# Designing a minibinder for the accessory protein TnpB

The target is the IS66 family insertion sequence element accessory protein TnpB from Lactobacillales, possibly a single domain of it.

Target sequence: MFPNIQELNIYIICGKTDLRKGIDGLTASLRELYGENEVPYDHSLFLFCGSQRDRFKALYWDRSGFVLYYKRFENGHLQWPATGPTYND

Starting binder, 81 residues: SLEKELLRNAARGIKEVLENPPSIKYKVSKLKNGKAVEWPLPDKIVSVTFPFPSPEAKDFTDAELVAEALKQMRDLVKALQ

Predicted complex (target, then binder):
């Protein structure tokens, strides 16, 4: 077992995500991206950023369930990776 | 909190990629609906991965996706701290 979160695989989902989605919606998005039964949940943290760039959700599988973290920044905007290198406006 | 610790670990992983010479191996893999750039960090039993969801990812070369991930890493480190 890995008792230390320093042993996590960190996935930064590029582009903007509809953060109205909860656990079921975000897991559906991951299945669409990776394929059914192909999502690498084990020891993984998935970070999603919304269109407003002032908040993110983090999805984590703790071997018994999904945990969803939600943070809103009050003093700035996230610099989140685009969907691709030439993504603009 | 656990959230802040997770974010600090993410920032630390990204920073390690940025501070090491280009000899840190990376891997670009195809996903069902996108591509992913991964930097495995075996000495830390961790990896940092940037999945680029399609359709946009299919229009870019692997080198272009790596460059985009590296370009954004500095800004992400600041945002995650």
């Amino acid at each position: 077992m890995f008792p230390n979160i320093q042993e996590l695989n960190i996935y930064i989902i590029c582009g903007k995500t509809d953060l109205r989605k909860g656990i079921d919606g975000l897991t559906a998005s991951l299945r669409e991206l990776y394929g059914e039964n192909e999502v690498p949940y084990d020891h993984s943290l998935f970070l999603f950023c919304g269109s407003q760039r002032d908040r993110f959700k983090a999805l984590y599988w703790d071997r018994s369930g999904f945990v969803l973290y939600y943070k809103r920044f009050e003093n700035g905007h996230l610099q989140w990776p685009a969907t691709g290198p030439t993504y603009n406006d | 909190s656990l959230e802040k610790e997770l974010l600090r670990n993410a920032a630390r992983g990204i920073k390690e990629v940025l501070e090491n010479p280009p000899s840190i191996k990376y891997k670009v893999s195809k996903l069902k609906n996108g591509k992913a750039v991964e930097w495995p960090l075996p000495d830390k039993i961790v990896s940092v991965t940037f999945p680029f969801p399609s359709p946009e990812a299919k229009d870019f070369t692997d080198a272009e996706l790596v460059a985009e991930a590296l370009k954004q890493m500095r800004d992400l480190v600041k945002a995650l701290q």

The site centres on the target's stretch from Leu8 to Cys14, which pairs with strand 3 of the binder. The binder's helix 1 lies against target Ile5, Phe56 and Tyr69, one loop meets Glu32 to Gly35, and helix 3 faces the loop from Gln79 to Pro85.

All structures and binding outcomes here are computed, not measured. Each mutant is compared with the reference, the best design so far, and substitutions always refer to the binder.

## N33K and S54F

Problem: What do the loop substitutions N33K and S54F do to the starting design?

Solution: Predicted binding is improved, and this mutant becomes the reference. Lys33 gives up asparagine's hydrogen bond to the backbone of target Glu32 but still touches that residue and pairs with Leu33. Phe54 reaches target Gly15, whereas serine had no lasting partner. The pose also shifts: binder Ile45 gains backbone bonds to target Asn9 and Ile10, while binder Ser47 and Thr49 lose bonds to those residues. Neither substitution can be credited alone.

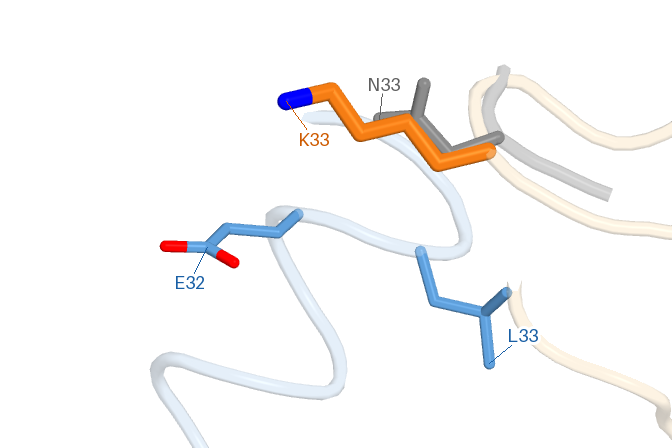
N33K beside target Glu32 and Leu33, with the old side chain gray, the new one orange and target residues blue. Each close-up shows one of several predicted models, with close polar atoms joined by dashes; the text goes by what most predictions agree on, which may be fewer bonds.

## F54Y

Problem: How does F54Y, adding a hydroxyl to that loop's ring, fare?

Solution: Computed binding goes up, so the new reference carries Lys33 and Tyr54. Phenylalanine touched target Gly15, yet tyrosine has no persistent partner. The contacts do not explain the gain, though a more polar ring may suit an exposed position.

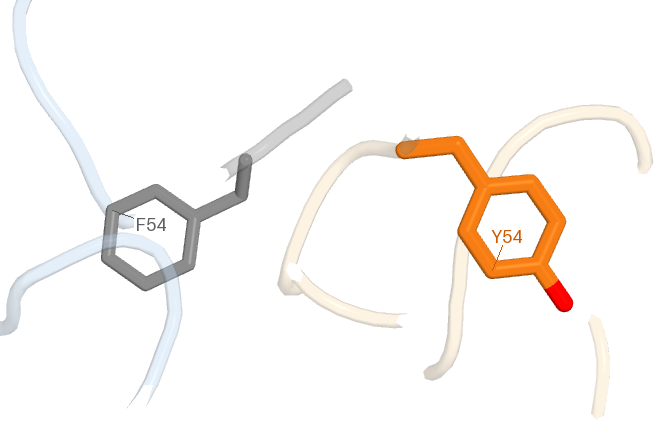
F54Y, with the old binder overlaid on the new pose and no target residue near enough to draw.

## N9I and P53I

Problem: What follows from N9I in helix 1 together with P53I in strand 3?

Solution: The calculation disfavors the pair, and the reference stands. Ile9 rests against target Ile5 and Leu8, which asparagine only grazed, but Ile53 loses proline's contact with target Leu33. Binder Leu6 also leaves target Leu8, and binder Asp43 approaches the like-charged target Glu7. These costs may outweigh the added packing.

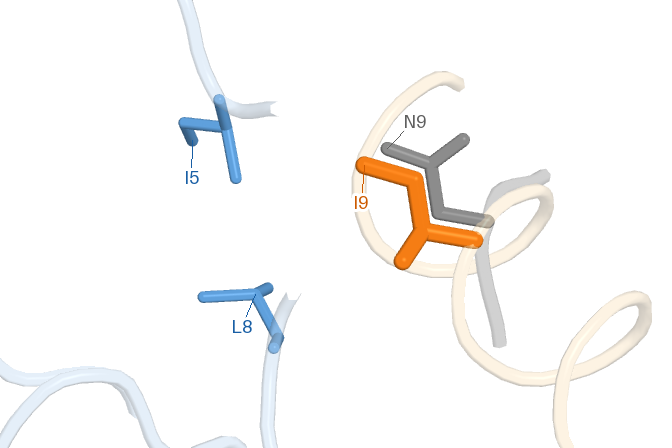
N9I with target Ile5 and Leu8.

## E3A

Problem: What is the effect of shortening a helix 1 side chain with E3A?

Solution: Predicted binding is reduced, so Glu3 stays. Both residues touch target Tyr69, while binder Pro51 trades side-chain contact with target Ile13 for Cys14. Alanine may cover less of the tyrosine ring, but the contacts give no clear cause.

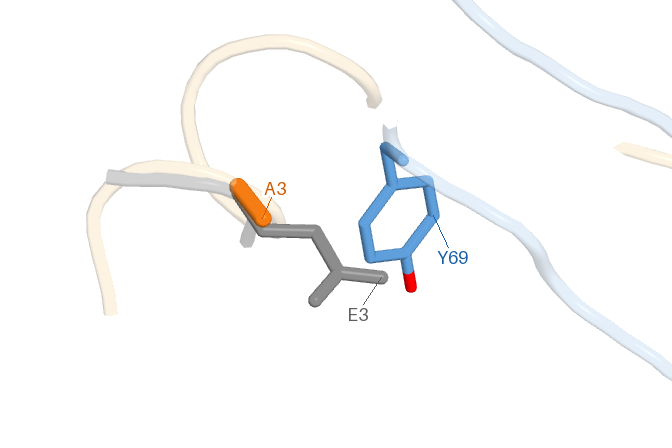
E3A next to target Tyr69.

## P51Y

Problem: How does strand 3 respond to P51Y?

Solution: Computed binding falls sharply, and Pro51 is kept. Proline nestles against target Tyr11 and Ile13 and forms a backbone bond with Cys14. The mutant cannot be placed reliably, perhaps because a large, rigid ring does not fit there.

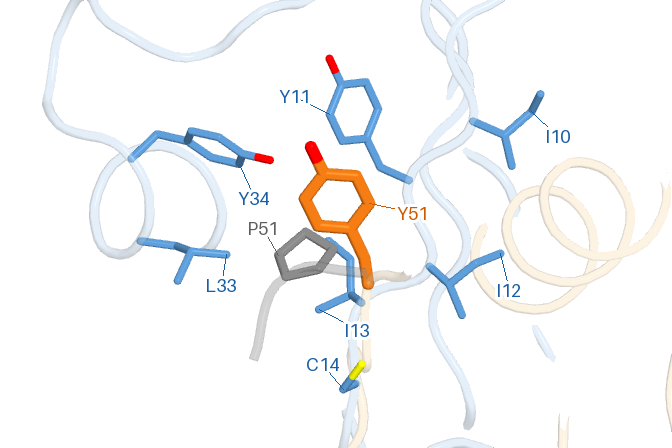
P51Y overlaid on the earlier pose, among target Ile10 to Cys14, Leu33 and Tyr34.

## S47K and P51N

Problem: What happens with S47K and P51N, both in strand 3?

Solution: This mutant is disfavored by the calculation and set aside. Lys47 exchanges serine's hydrogen bond to target Asn9 for one to Tyr11. Asn51 has the backbone NH that proline lacks and adds a backbone bond with target Ile12. It also bonds to Tyr34 and touches Leu33, but leaves Tyr11. New hydrogen bonds need not pay, since polar groups must shed water to form them.

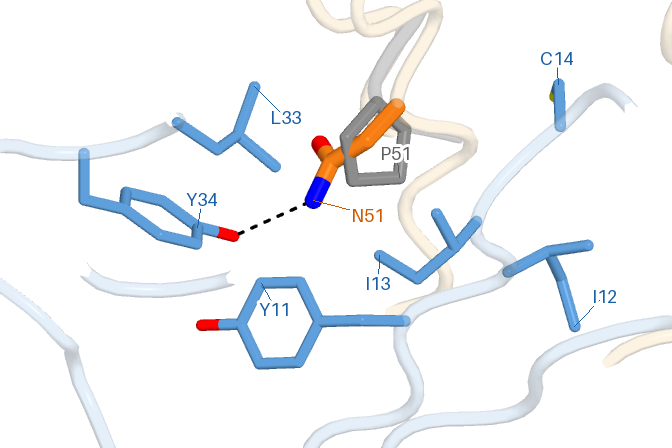
P51N with target Tyr11 to Cys14, Leu33 and Tyr34.

## P51N and F60K

Problem: What if P51N is paired with the loop substitution F60K?

Solution: Predicted binding is essentially unchanged, and the reference is retained. Asn51 makes the same contacts as before, while Lys60 loses phenylalanine's hold on target Gly84 and Pro85. Both changes may be neutral, or they may cancel. The comparison hints that S47K was costly in the previous mutant, without isolating it.

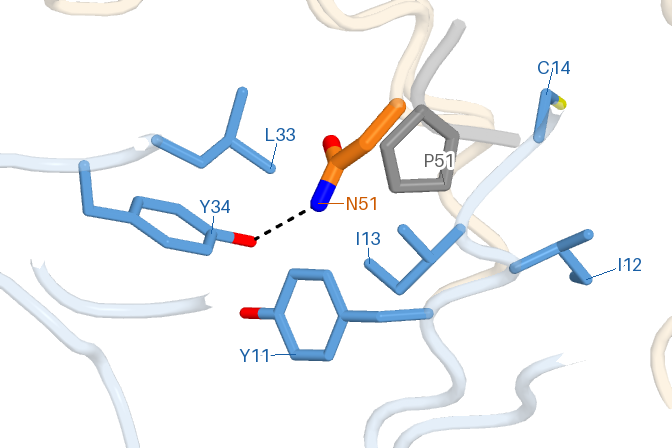
P51N in this mutant, near target Tyr11 to Cys14, Leu33 and Tyr34.

## L7M and E68P

Problem: What comes of L7M in helix 1 with E68P in helix 3?

Solution: Predicted binding is greatly reduced, and neither is adopted. In the reference, Leu7 meets target Phe56, while Glu68 touches Pro81 and hydrogen-bonds to the Ala82 backbone. The mutant has no dependable binding arrangement. Proline cannot make that side-chain bond and tends to break helices, making it the likelier cause, though methionine may contribute.

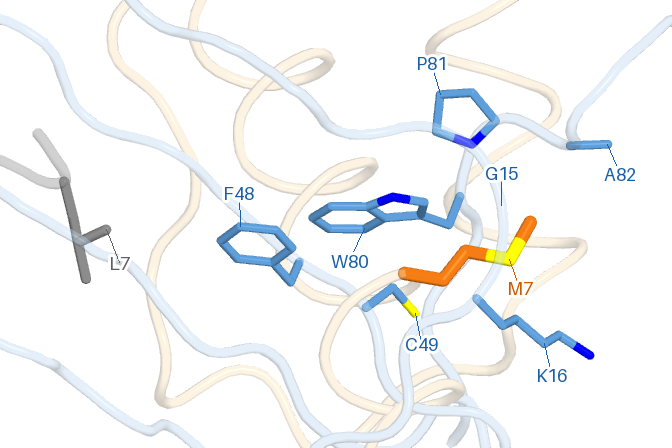
L7M overlaid on the earlier pose, with target residues including Gly15, Phe48 and Trp80.

## I45H

Problem: How does I45H, in the loop before strand 3, compare?

Solution: Computed binding goes down, so Ile45 remains. Isoleucine only brushes target Gln6 and Leu8, whereas histidine touches Asn9 and Tyr11 and makes backbone bonds to Asn9 and Ile10. These richer contacts do not account for the loss.

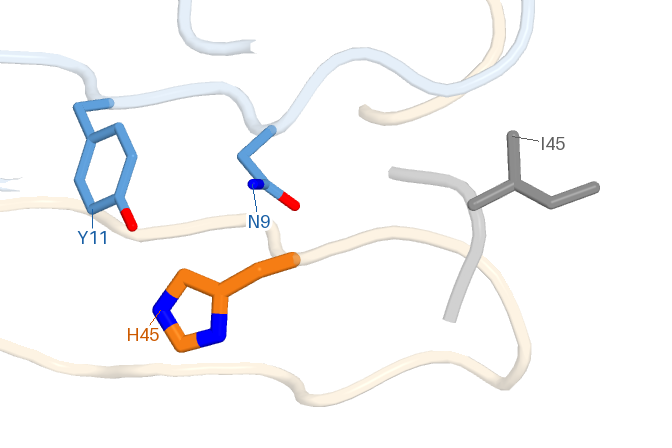
I45H near target Asn9 and Tyr11, with the old binder overlaid on the new pose.

## K32R

Problem: What does K32R, exchanging one positive loop residue for another, do?

Solution: The calculation strongly disfavors it, and Lys32 stays. Lysine pairs its backbone with target Leu33 and lies against Gly35. With arginine, the binder's position becomes uncertain. The broader guanidinium group may fit poorly, but that cannot be confirmed.

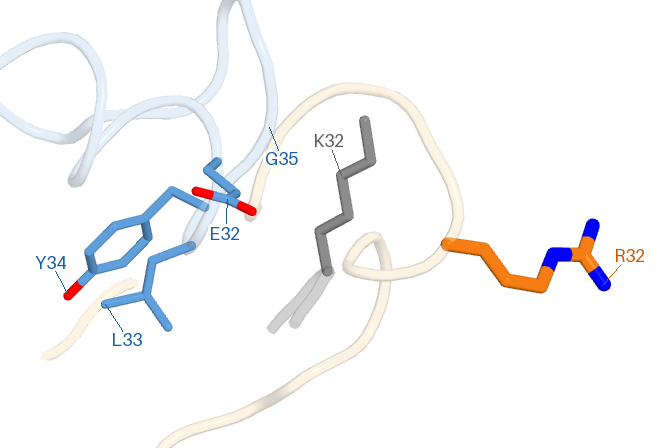
K32R overlaid on the earlier pose, beside target Glu32 to Gly35.

## L2Y and D75V

Problem: What results from L2Y in helix 1 and D75V in helix 3?

Solution: Predicted binding drops steeply, leaving the reference in place. The binder adopts a different pose. Leu2 sat against target Phe2, but Tyr2 only skims Gln79, and Val75 loses aspartate's contact with Gln79. Either substitution could be behind the rearrangement.

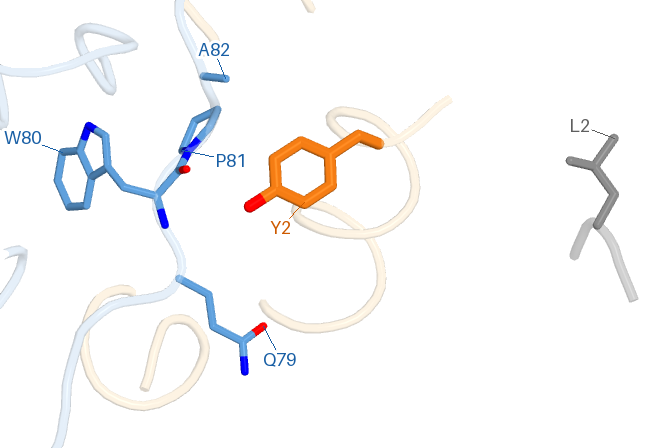
L2Y near target Gln79 to Ala82, with the old binder overlaid on the new pose.

## P51K and F60L

Problem: How do P51K and F60L fare together?

Solution: Computed binding is lower, and both are dropped. Lys51 keeps proline's partners, adds a backbone bond with target Ile12 and reaches Leu33 and Tyr34. However, binder Leu31 leaves Tyr34 and binder Lys32 lets go of Leu33 and Gly35, so the long lysine may be displacing that loop. Leu60 also loses phenylalanine's contacts with target Gly84 and Pro85.

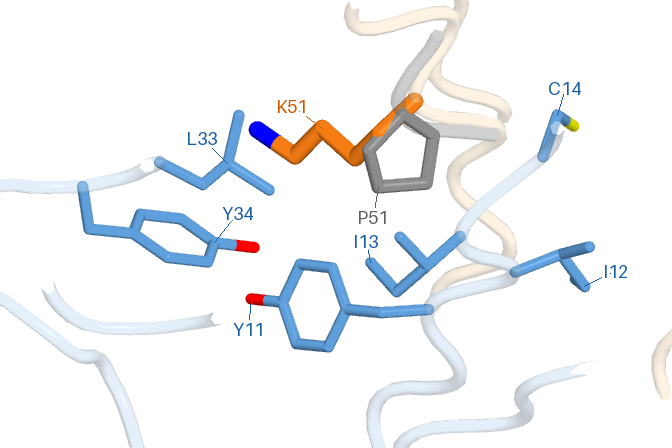
P51K among target Tyr11 to Cys14, Leu33 and Tyr34.

## D75S

Problem: What does D75S do in helix 3?

Solution: Predicted binding is reduced, so Asp75 is kept. Serine maintains contact with target Gln79 and adds a hydrogen bond to its backbone. Elsewhere, binder Asp43 moves close to target Glu7, and their repulsion may offset the new bond.

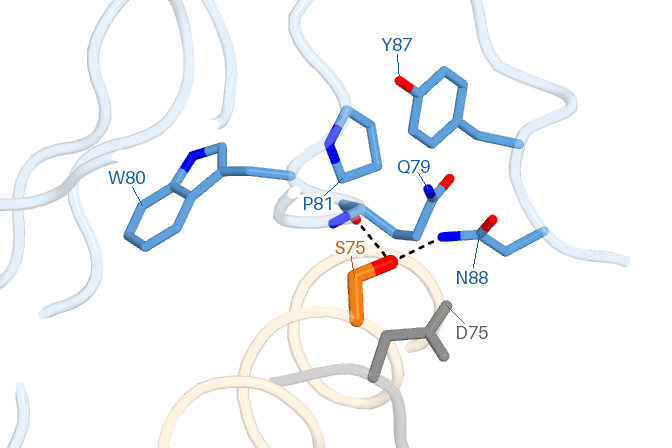
D75S with target Gln79, Trp80, Pro81, Tyr87 and Asn88.

## F50W and D75N

Problem: What is the outcome of F50W in strand 3 plus D75N?

Solution: The pair is disfavored by the calculation and not carried forward. Phe50 sits among target Ile12, Cys14 and Pro81. Trp50 keeps Cys14 but abandons the other two, instead touching Thr83 and bonding to the Ala82 backbone, which suggests it is too large for the original spot. Asn75 still meets target Gln79, and binder Asp43 again nears target Glu7, so tryptophan may not be solely responsible.

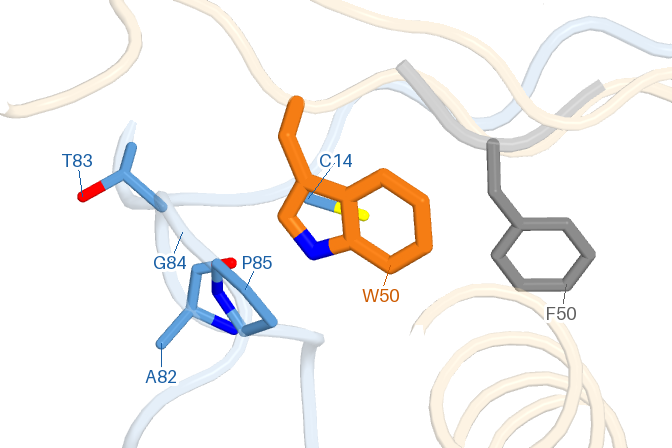
F50W near target Cys14 and Ala82 to Pro85, with the old binder overlaid on the new pose.

## E5R

Problem: What follows from reversing a helix 1 charge with E5R?

Solution: Computed binding goes down a long way, and Glu5 remains. Glutamate leans on target Ile5, while arginine finds no stable partner. That loss seems small for such an effect. Placing another positive charge near the binder's own Lys4 and Arg8 might also unsettle the helix.

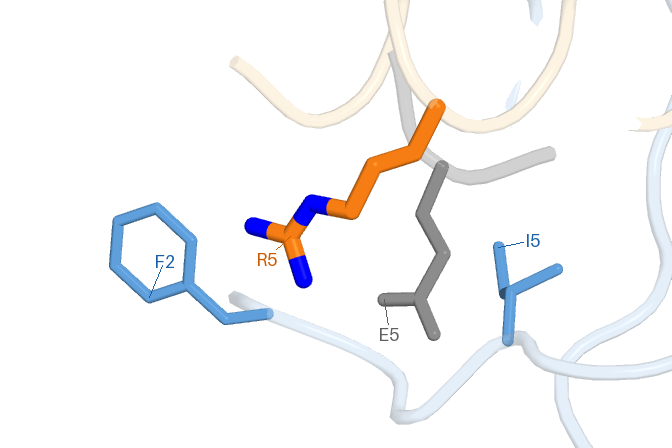
E5R beside target Phe2 and Ile5.

## F52Y

Problem: How does F52Y, adding a hydroxyl in strand 3, turn out?

Solution: Predicted binding is reduced, so Phe52 stays. Phenylalanine touches target Cys14 and Ala82, but tyrosine holds neither, and binder Leu2 loses target Phe2. The hydroxyl may be unwelcome against this nonpolar patch.

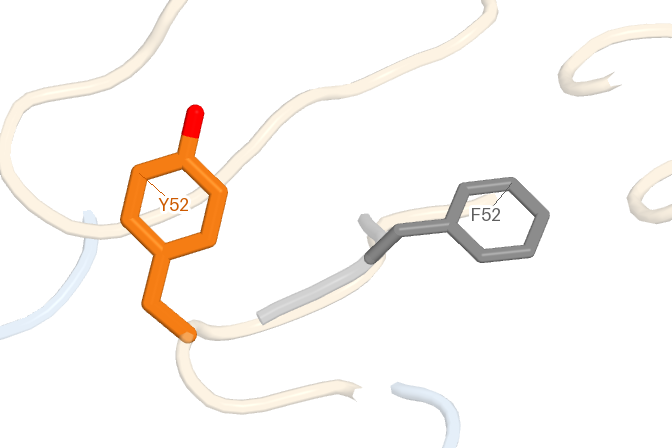
F52Y, with the old binder overlaid on the new pose and no target residue within drawing range.

## The final design

The best design is the reference established by F54Y, which differs from the start by N33K and S54Y. Its predicted binding is greatly improved over the start, and its interface is modelled with confidence.

Final sequence: SLEKELLRNAARGIKEVLENPPSIKYKVSKLKKGKAVEWPLPDKIVSVTFPFPYPEAKDFTDAELVAEALKQMRDLVKALQ

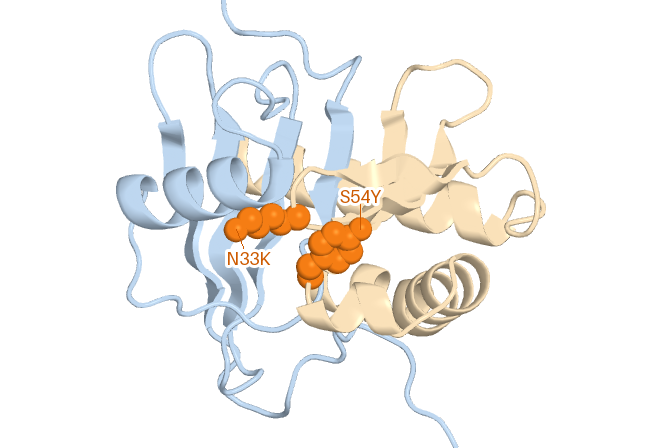
The final complex, with the target pale blue, the binder pale orange and the changed side chains as orange spheres.

## What this target wants

The predictions favor a binder strand whose Ser47, Thr49 and Pro51 pair with the backbone of target Ile10, Ile12 and Cys14. Phenylalanine suits binder positions 50 and 52, against the nonpolar Ile12, Cys14, Pro81 and Ala82. Position 51 suits compact proline, and possibly asparagine, but not tyrosine.

Around this strand, binder leucines 2, 6, 7, 76 and 80 cover hydrophobic target residues including Phe2, Leu8, Phe56 and Trp80. The calculations favor keeping Glu3 and Glu5 by target Tyr69 and Ile5, Asp75 by Gln79, and Lys32 paired with Leu33. Lys33 and Tyr54 accompany the predicted gains, although only tyrosine's advantage over phenylalanine is isolated.

The predictions argue against arginine at binder positions 5 and 32, enlarging the interface phenylalanines at 50 and 52, and probably proline within helix 3. Extra hydrogen bonds alone do not ensure better computed binding, especially when existing packing is lost or like charges are drawn together.